Side-chain changes in a minibinder against a VRR-NUC domain-containing protein

The target was a VRR-NUC domain-containing protein from an unclassified Bradyrhizobium, with the sequence: MTAARQLHLFKSRRQRGQAPPPPSEFASQAFLVSVVRRWLDPHWRFCHVANGEARSPSAARRCRRLGVVAGWPDLQFAGPDKQMAFLEMKRRGGRLSDAQAAMRDHLEGCGFAYLCTDDVNQAIAWLKQHGILRGGFTVQ

The starting minibinder, which served as the first reference, had the sequence: DEMEALILAYKFFMKLMEEAGGGPDDIPELAAKAVRRAAEELGLSKEELRELAEMMFEFLKEIEEMSGFPDDFEDFTPEDLYEMAMEELQ

Structure prediction before any mutation:
Amino acid sequence: MTAARQLHLFKSRRQRGQAPPPPSEFASQAFLVSVVRRWLDPHWRFCHVANGEARSPSAARRCRRLGVVAGWPDLQFAGPDKQMAFLEMKRRGGRLSDAQAAMRDHLEGCGFAYLCTDDVNQAIAWLKQHGILRGGFTVQ
Amino acid sequence: DEMEALILAYKFFMKLMEEAGGGPDDIPELAAKAVRRAAEELGLSKEELRELAEMMFEFLKEIEEMSGFPDDFEDFTPEDLYEMAMEELQ
């Protein structure tokens, strides 16, 4: 049985469509994370900070009490020699909120690398430029 | 280049998802189309296409786990995606 034929059988069993579609902003960030996981330089570590996730009012209050801060960038990277880099992925045409812009100014003022972009290509090129991703070619 | 191929496949996949109206039912089929189109555009060998399919599968698994997609992915493998991409235009 070919893979296409086998997958067709799976689709007929599972065509209920109960799962919600992924939000488009998750797709671009999930793709970026998949690239980072495959090509991250071994001297770097990264973390997604889920500050912008939708929450009930009570959950949002709890997160703030536990130290979630408005405006913190989506991704942070830590590397050798006290290096940190911060990356904010935006939807097409999206702009920084006031909290995000204030945080950007603070992080850049500390000397950390910062990028806000709606373009996955730019994000990847920027990460390569800073030595955070291994291999490939430089887009510059 | 592996990274370039993956970026191109992602772009085709997102375009196909938008054209299809965003439903989850066709995701493996749309991903296979995206992989095939990227492979054709870049002139990938069969081995390079297999590597691209594996990388694209890892991405699909990430969005499946985050989005609560149907558990169809339990039986779906990177080899299935490769074979679908090889057969997509045949």

All structures and binding effects described here are computed estimates that only experiments could confirm.

The first trial made the change L6M, and predicted affinity fell. Binder Leu6 had rested against target Phe31 and Trp39, whereas methionine kept only Phe31. The binder shifted, bringing its Glu29 against target Leu7. A flexible, unbranched side chain may fit less well between the two aromatic rings.

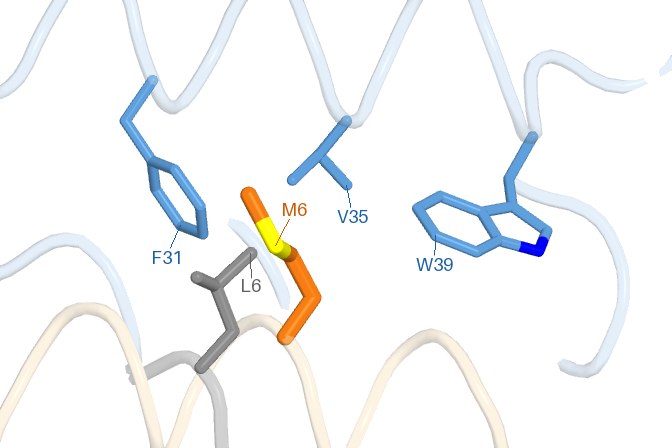
L6M beside target Phe31, Val35 and Trp39, with the old side chain gray, the new one orange and target residues blue. Only one of the repeated predictions is pictured each time, with dashes for its possible hydrogen bonds; the text follows the consensus of the predictions, so the two can differ.

E18K+G22L+F69Y+D80G left predicted affinity essentially unchanged and was not kept. Binder Tyr69 gained contact with target Ala19 and Pro20, including a hydrogen bond to the Pro20 backbone, but binder Lys18 placed a positive charge near target Arg92. These effects may have cancelled. Neither Leu22 nor Gly80 engaged the target.

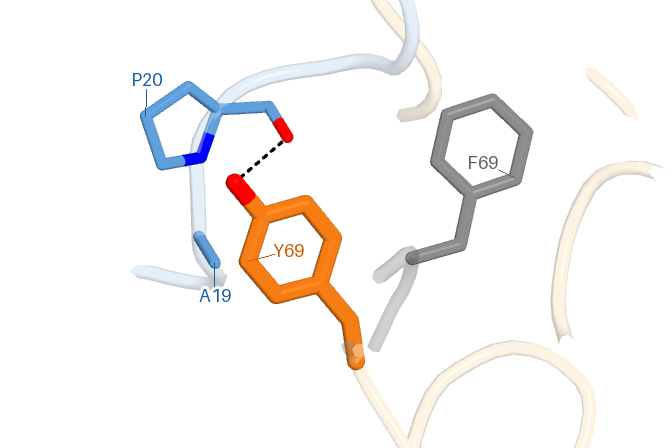
F69Y near target Ala19 and Pro20, with the old binder overlaid on the new pose.

F12H+P28I ranked higher and became the reference. Binder position 12 had no lasting contact before or after, and Ile28 gave up the contact Pro28 had made with target Leu7. The pose moved, but the contacts do not explain the gain.

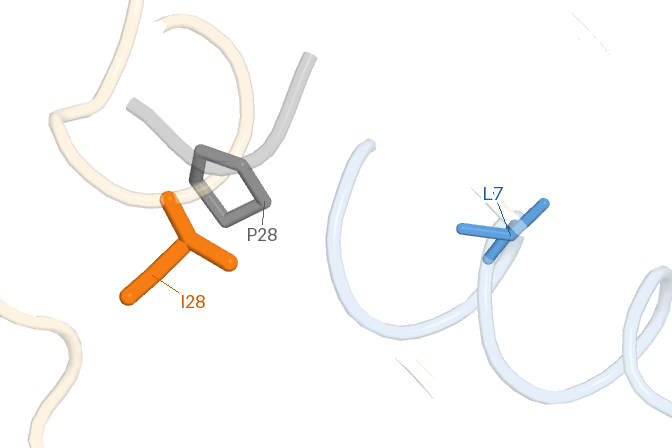
P28I and target Leu7.

With D26F+E58L, the modelled interaction became much weaker. Binder Phe26 lay against target Phe10, Lys11 and Arg14, while Leu58 lost the glancing contact of Glu58 with target Arg38. The added loop contacts evidently did not compensate for either the lost charge or the accompanying shift in pose.

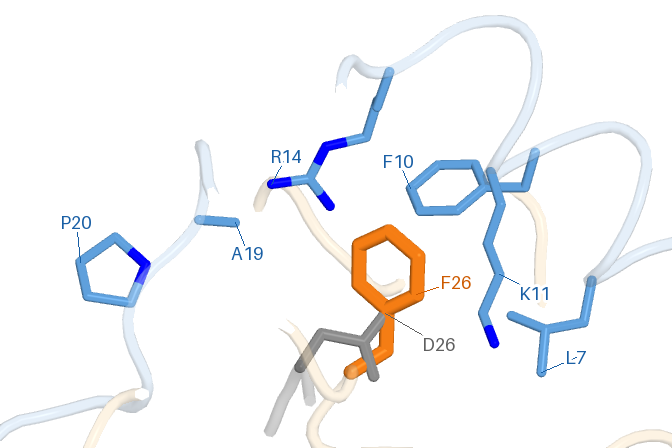
D26F among target residues including Phe10, Lys11 and Arg14.

M3V+E58W was computed to be strongly unfavorable. In the reference, binder Met3 lay against target Trp39 and binder Glu58 near target Arg38, but the variant could not be placed reliably. Valine may have been too short, or tryptophan a poor substitute for the acid.

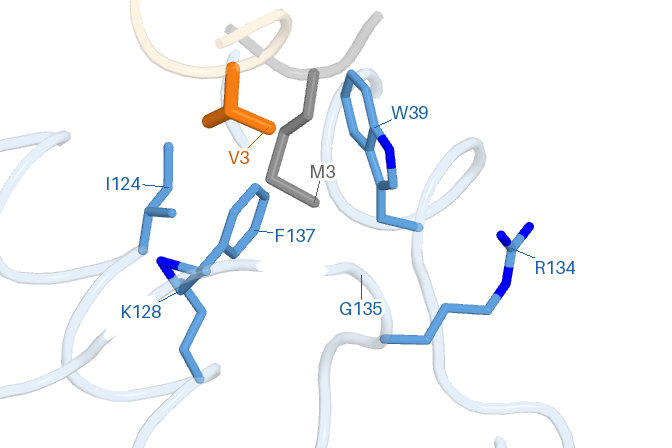
M3V with target residues including Trp39, Ile124 and Lys128.

The next trial, K11E+M17Q+L30I+E58Y, ranked far lower. Binder Glu11 gained a hydrogen bond to target Asn121, but binder Gln17 lost methionine's contacts with target Pro20 and Pro23. Ile30 and Tyr58 found no regular partners, and the repositioned binder lost the salt bridge from its Glu18 to target Arg92. The losses probably outweighed the new contacts.

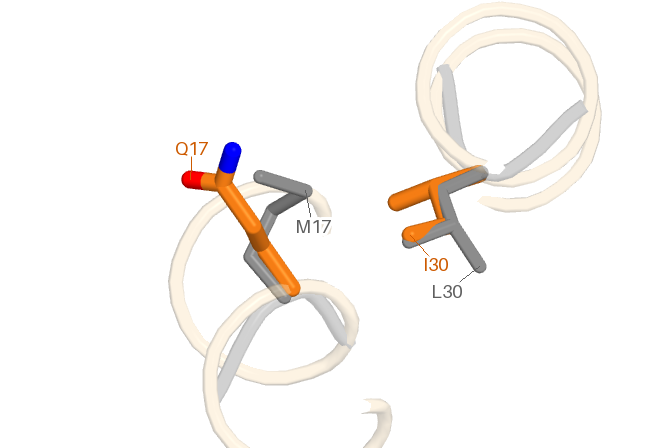
M17Q and L30I, with the old binder overlaid on the new pose and no target residue near enough to draw.

Y10I, made alone, caused predicted affinity to fall sharply. Tyr10, in the binder's first helix, had hydrogen-bonded to target Ser28 while lying against target Phe31 and Val120. Isoleucine has neither the ring nor the hydroxyl, which plausibly explains why no dependable pose emerged.

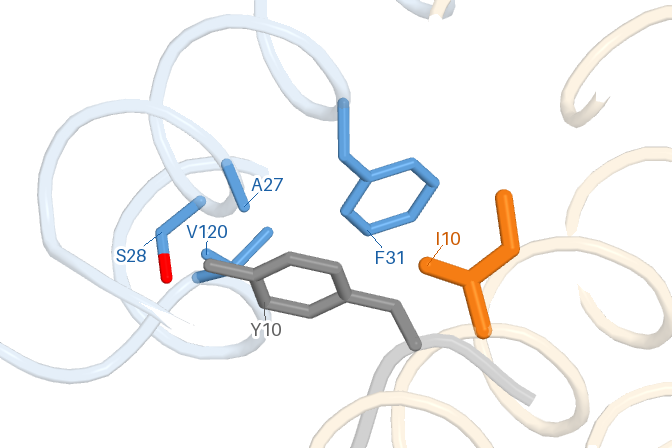
Y10I beside target Ala27, Ser28, Phe31 and Val120.

M3L was computed to be favorable and was carried forward. Where binder Met3 had reached only target Trp39, leucine also met target Val35 and Ile124. Its branched end appears to fill this hydrophobic patch more completely.

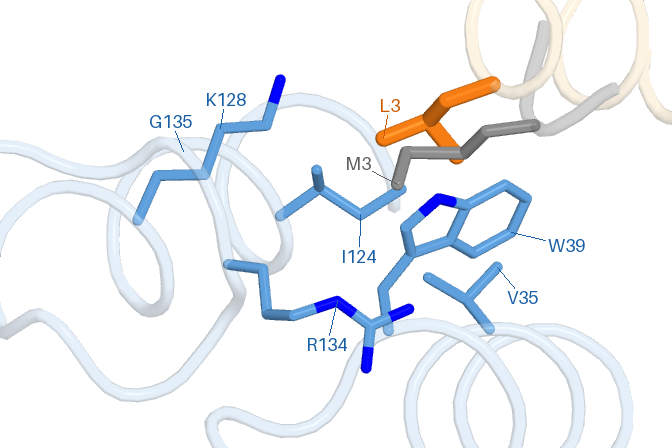
M3L with target residues including Val35, Trp39 and Ile124.

F59A+F73L made the modelled interaction far weaker. Phe59, in the binder's third helix, had covered target Ala27, Ala30 and Phe31, and alanine retained only Phe31. Binder Ile7 and Glu62 also lost contacts as the pose moved. Since binder position 73 had no persistent contact in either form, removal of the ring at 59 was the likelier cause.

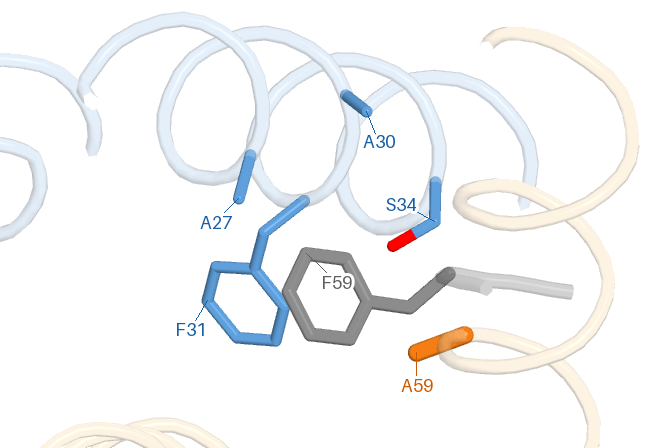
F59A beside target Ala27, Ala30, Phe31 and Ser34.

After E58K+D71W, predicted affinity fell steeply, and the binder's placement was uncertain. Binder Asp71 had formed a salt bridge with target Arg16, while binder Glu58 had only brushed target Ser34. Removing two acids and adding a base may have suited this arginine-rich surface poorly.

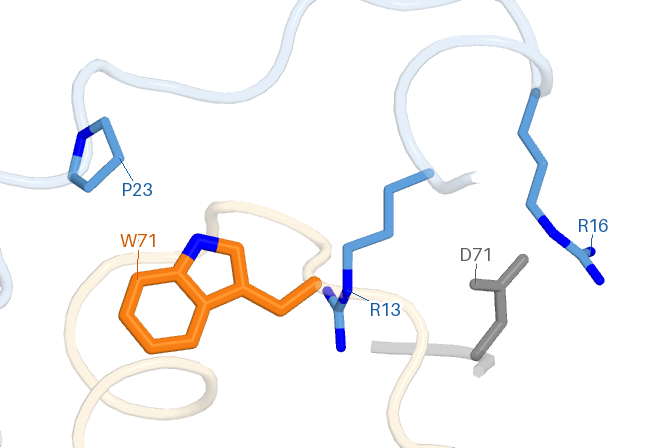
D71W near target Arg13, Arg16 and Pro23, with the variant overlaid on the earlier pose.

E54Q+F59L ranked far below the reference and gave no trustworthy pose. Binder Glu54 had been only marginally in contact with target Arg38, so suspicion fell more on binder position 59. Leucine, although hydrophobic, may not reproduce the broad ring face laid across target Ala27, Ala30 and Phe31.

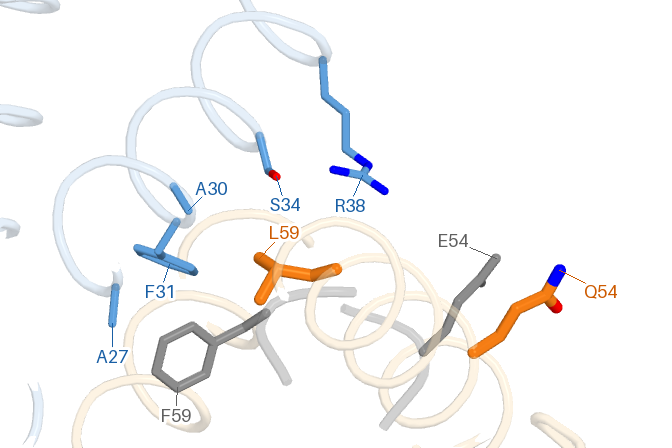
E54Q and F59L with target Ala27, Ala30, Phe31, Ser34 and Arg38.

G23D+F59A+D71E+D72E was computed to be highly unfavorable, and the complex could not be modelled with confidence. Binder Gly23 had lacked a partner, whereas binder Asp71 and Asp72 had both paired with target Arg16. The glutamates preserved that charge, so loss of the binder's Phe59 ring was again a plausible cause.

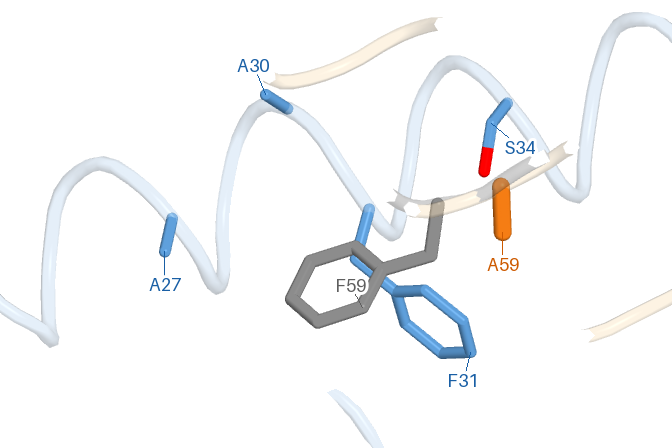
F59A and target Ala27, Ala30, Phe31 and Ser34.

With M17E+F59H, predicted affinity fell greatly and no clear binding mode remained. Binder Met17 had touched target Pro23, and binder Phe59 the patch around target Phe31. Both changes put polar groups at nonpolar contacts, and histidine's aromatic character may not have been enough.

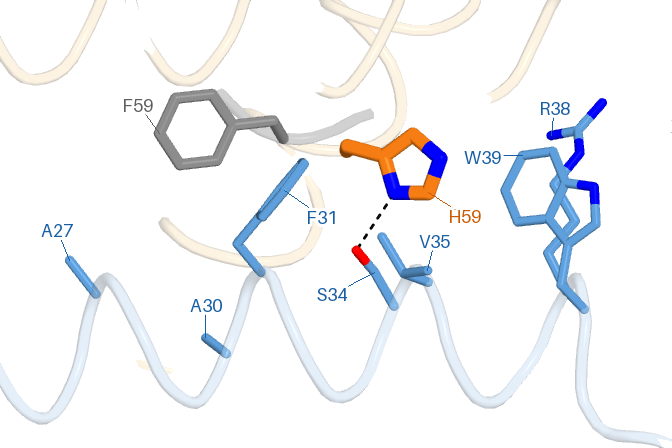
F59H with target residues including Ala27, Ala30 and Phe31.

E18I+D25N left the modelled interaction much weaker. Binder position 18 traded a salt bridge with target Arg92 for contact with target Pro23, while binder position 25 remained peripheral. In the shifted pose, binder Leu3, Phe59 and Glu62 lost target Ile124, Ala27 and Ala30 respectively, suggesting a looser fit along both contacting helices.

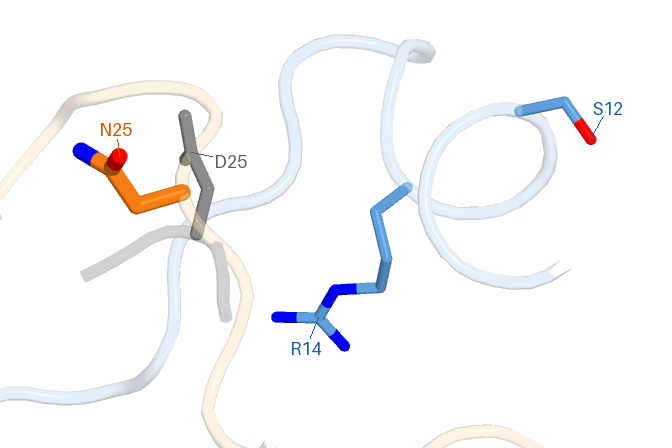
D25N near target Ser12 and Arg14.

With L6F+G22N+I63L+D71E, predicted affinity rose, and this variant became the reference. Binder Phe6 kept target Phe31 and Trp39 and added Ser34 and Val35. Binder Leu63 settled against target Pro23, Phe26 and Ala30, where isoleucine had only grazed Ala30, and binder Tyr10 gained a hydrogen bond to the target's Ser28 backbone. Asn22 and Glu71 made no lasting contact, so the salt bridge from position 71 to target Arg16 was lost. Fuller hydrophobic packing probably drove the gain, although no single change can be credited.

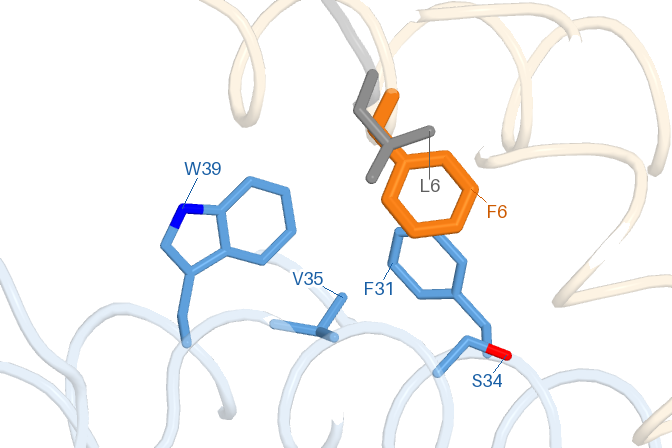
L6F beside target Phe31, Ser34, Val35 and Trp39.

M66I was computed to be unfavorable. Met66, in the binder's third helix, had reached target Phe26, Gln29, Ala30, Val33 and His48, and isoleucine retained only Ala30. This site seems to need methionine's length and flexibility.

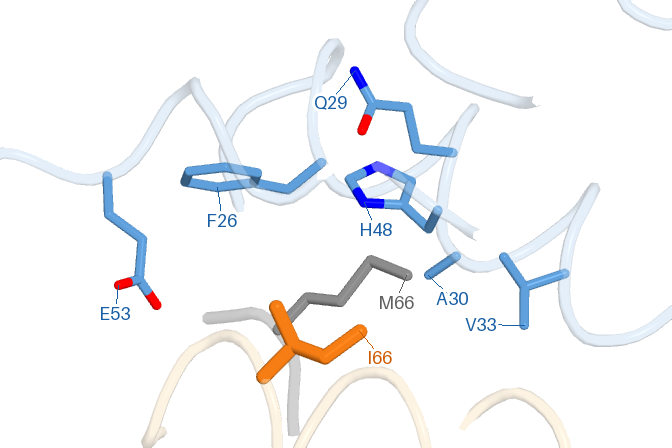
M66I with target Phe26, Gln29, Ala30, Val33, His48 and Glu53.

F6G+M55I+S67M+E88A ranked lower. Binder Gly6 kept only a faint contact with target Phe31, and glycine also tends to destabilize helices. Binder Ile55 maintained contact with target Arg38 and Trp39, binder Met67 added target Pro23 to Phe26, and Ala88 stayed clear of the target. The missing ring at position 6 was the most evident loss.

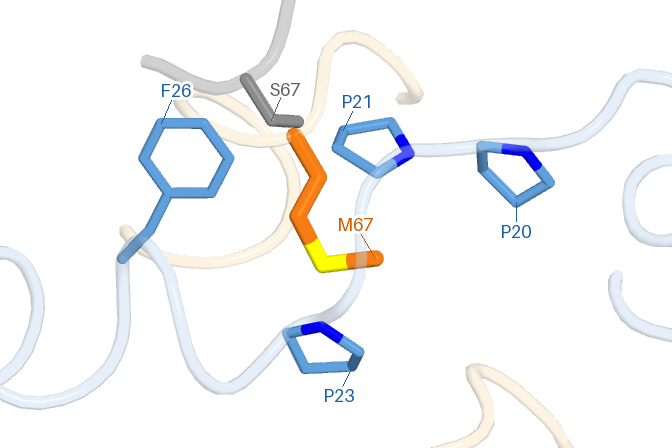
S67M near target Pro20, Pro21, Pro23 and Phe26.

P24E+E58K+D75W+M84D weakened the modelled interaction. The salt bridge from binder Glu58 to target Arg38 gave way to two neighboring positive charges, and binder Met17 and Leu63 slipped off target Pro23. New salt bridges from binder Asp84 to target Arg13 and from binder Glu2 to target Arg38 apparently did not make up the difference. Binder positions 24 and 75 remained unengaged.

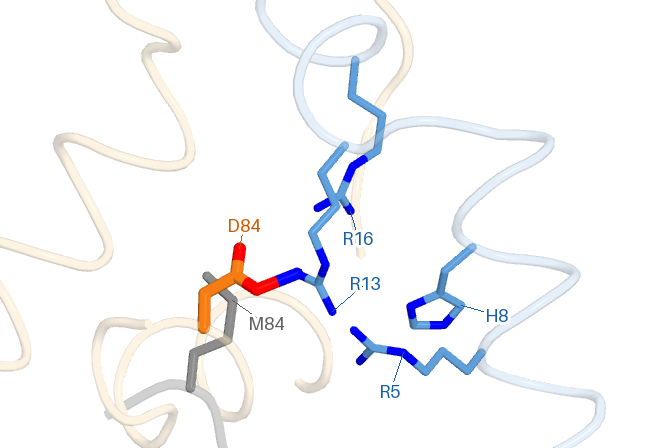
M84D with target Arg5, His8, Arg13 and Arg16.

D26Q ranked about level with the reference and was not adopted. Although the pose moved, neither side chain at this binder loop position held a contact with the target.

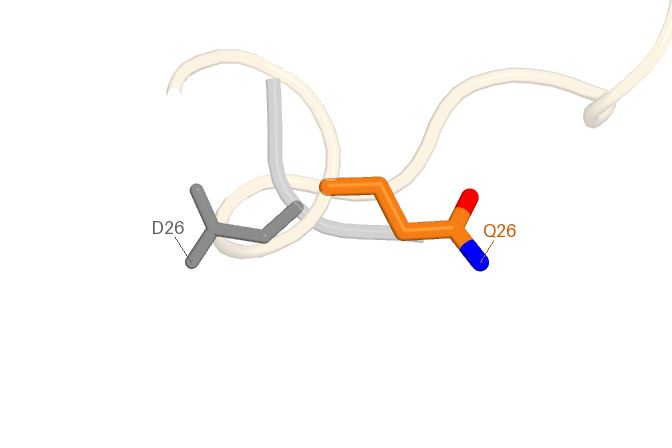
D26Q, with the old binder overlaid on the new pose and no target residue near enough to draw.

The best design overall carried M3L+L6F+F12H+G22N+P28I+I63L+D71E. It ranked far higher than the start, had a confidently predicted interface, and had the sequence: DELEAFILAYKHFMKLMEEAGNGPDDIIELAAKAVRRAAEELGLSKEELRELAEMMFEFLKELEEMSGFPEDFEDFTPEDLYEMAMEELQ

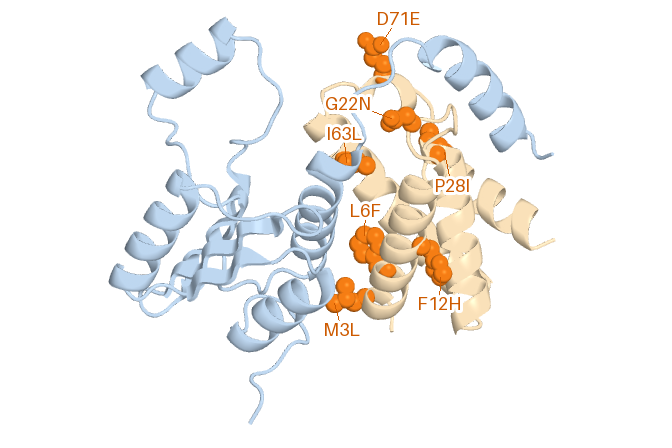
The whole final complex, with the target pale blue, the binder pale orange and side chains that differ from the start as orange spheres.

The predictions favored a binder whose first and third helices cover the target helix around Phe31. On the binder's first helix, this meant leucine at 3 against target Val35, Trp39 and Ile124, a bulky hydrophobic residue such as phenylalanine at 6, and tyrosine at 10 for both packing and a hydrogen bond to target Ser28. Binder Ile7, Met14 and Met17 extended this nonpolar face. On the third helix, the preferred residues were methionine at 66 and, judging from combined changes, phenylalanine at 59 and leucine at 63, with binder Glu58 and Glu62 pairing with target Arg38 and Arg37.

The predictions disfavored methionine at binder position 6 and isoleucine at 10 or 66. Every variant that replaced binder Glu58 or Phe59 also ranked lower, although neither was changed alone. New contacts from the binder's loops or fourth helix brought no predicted gain in the combinations tried, so the calculations favored preserving and filling out the helical interface first.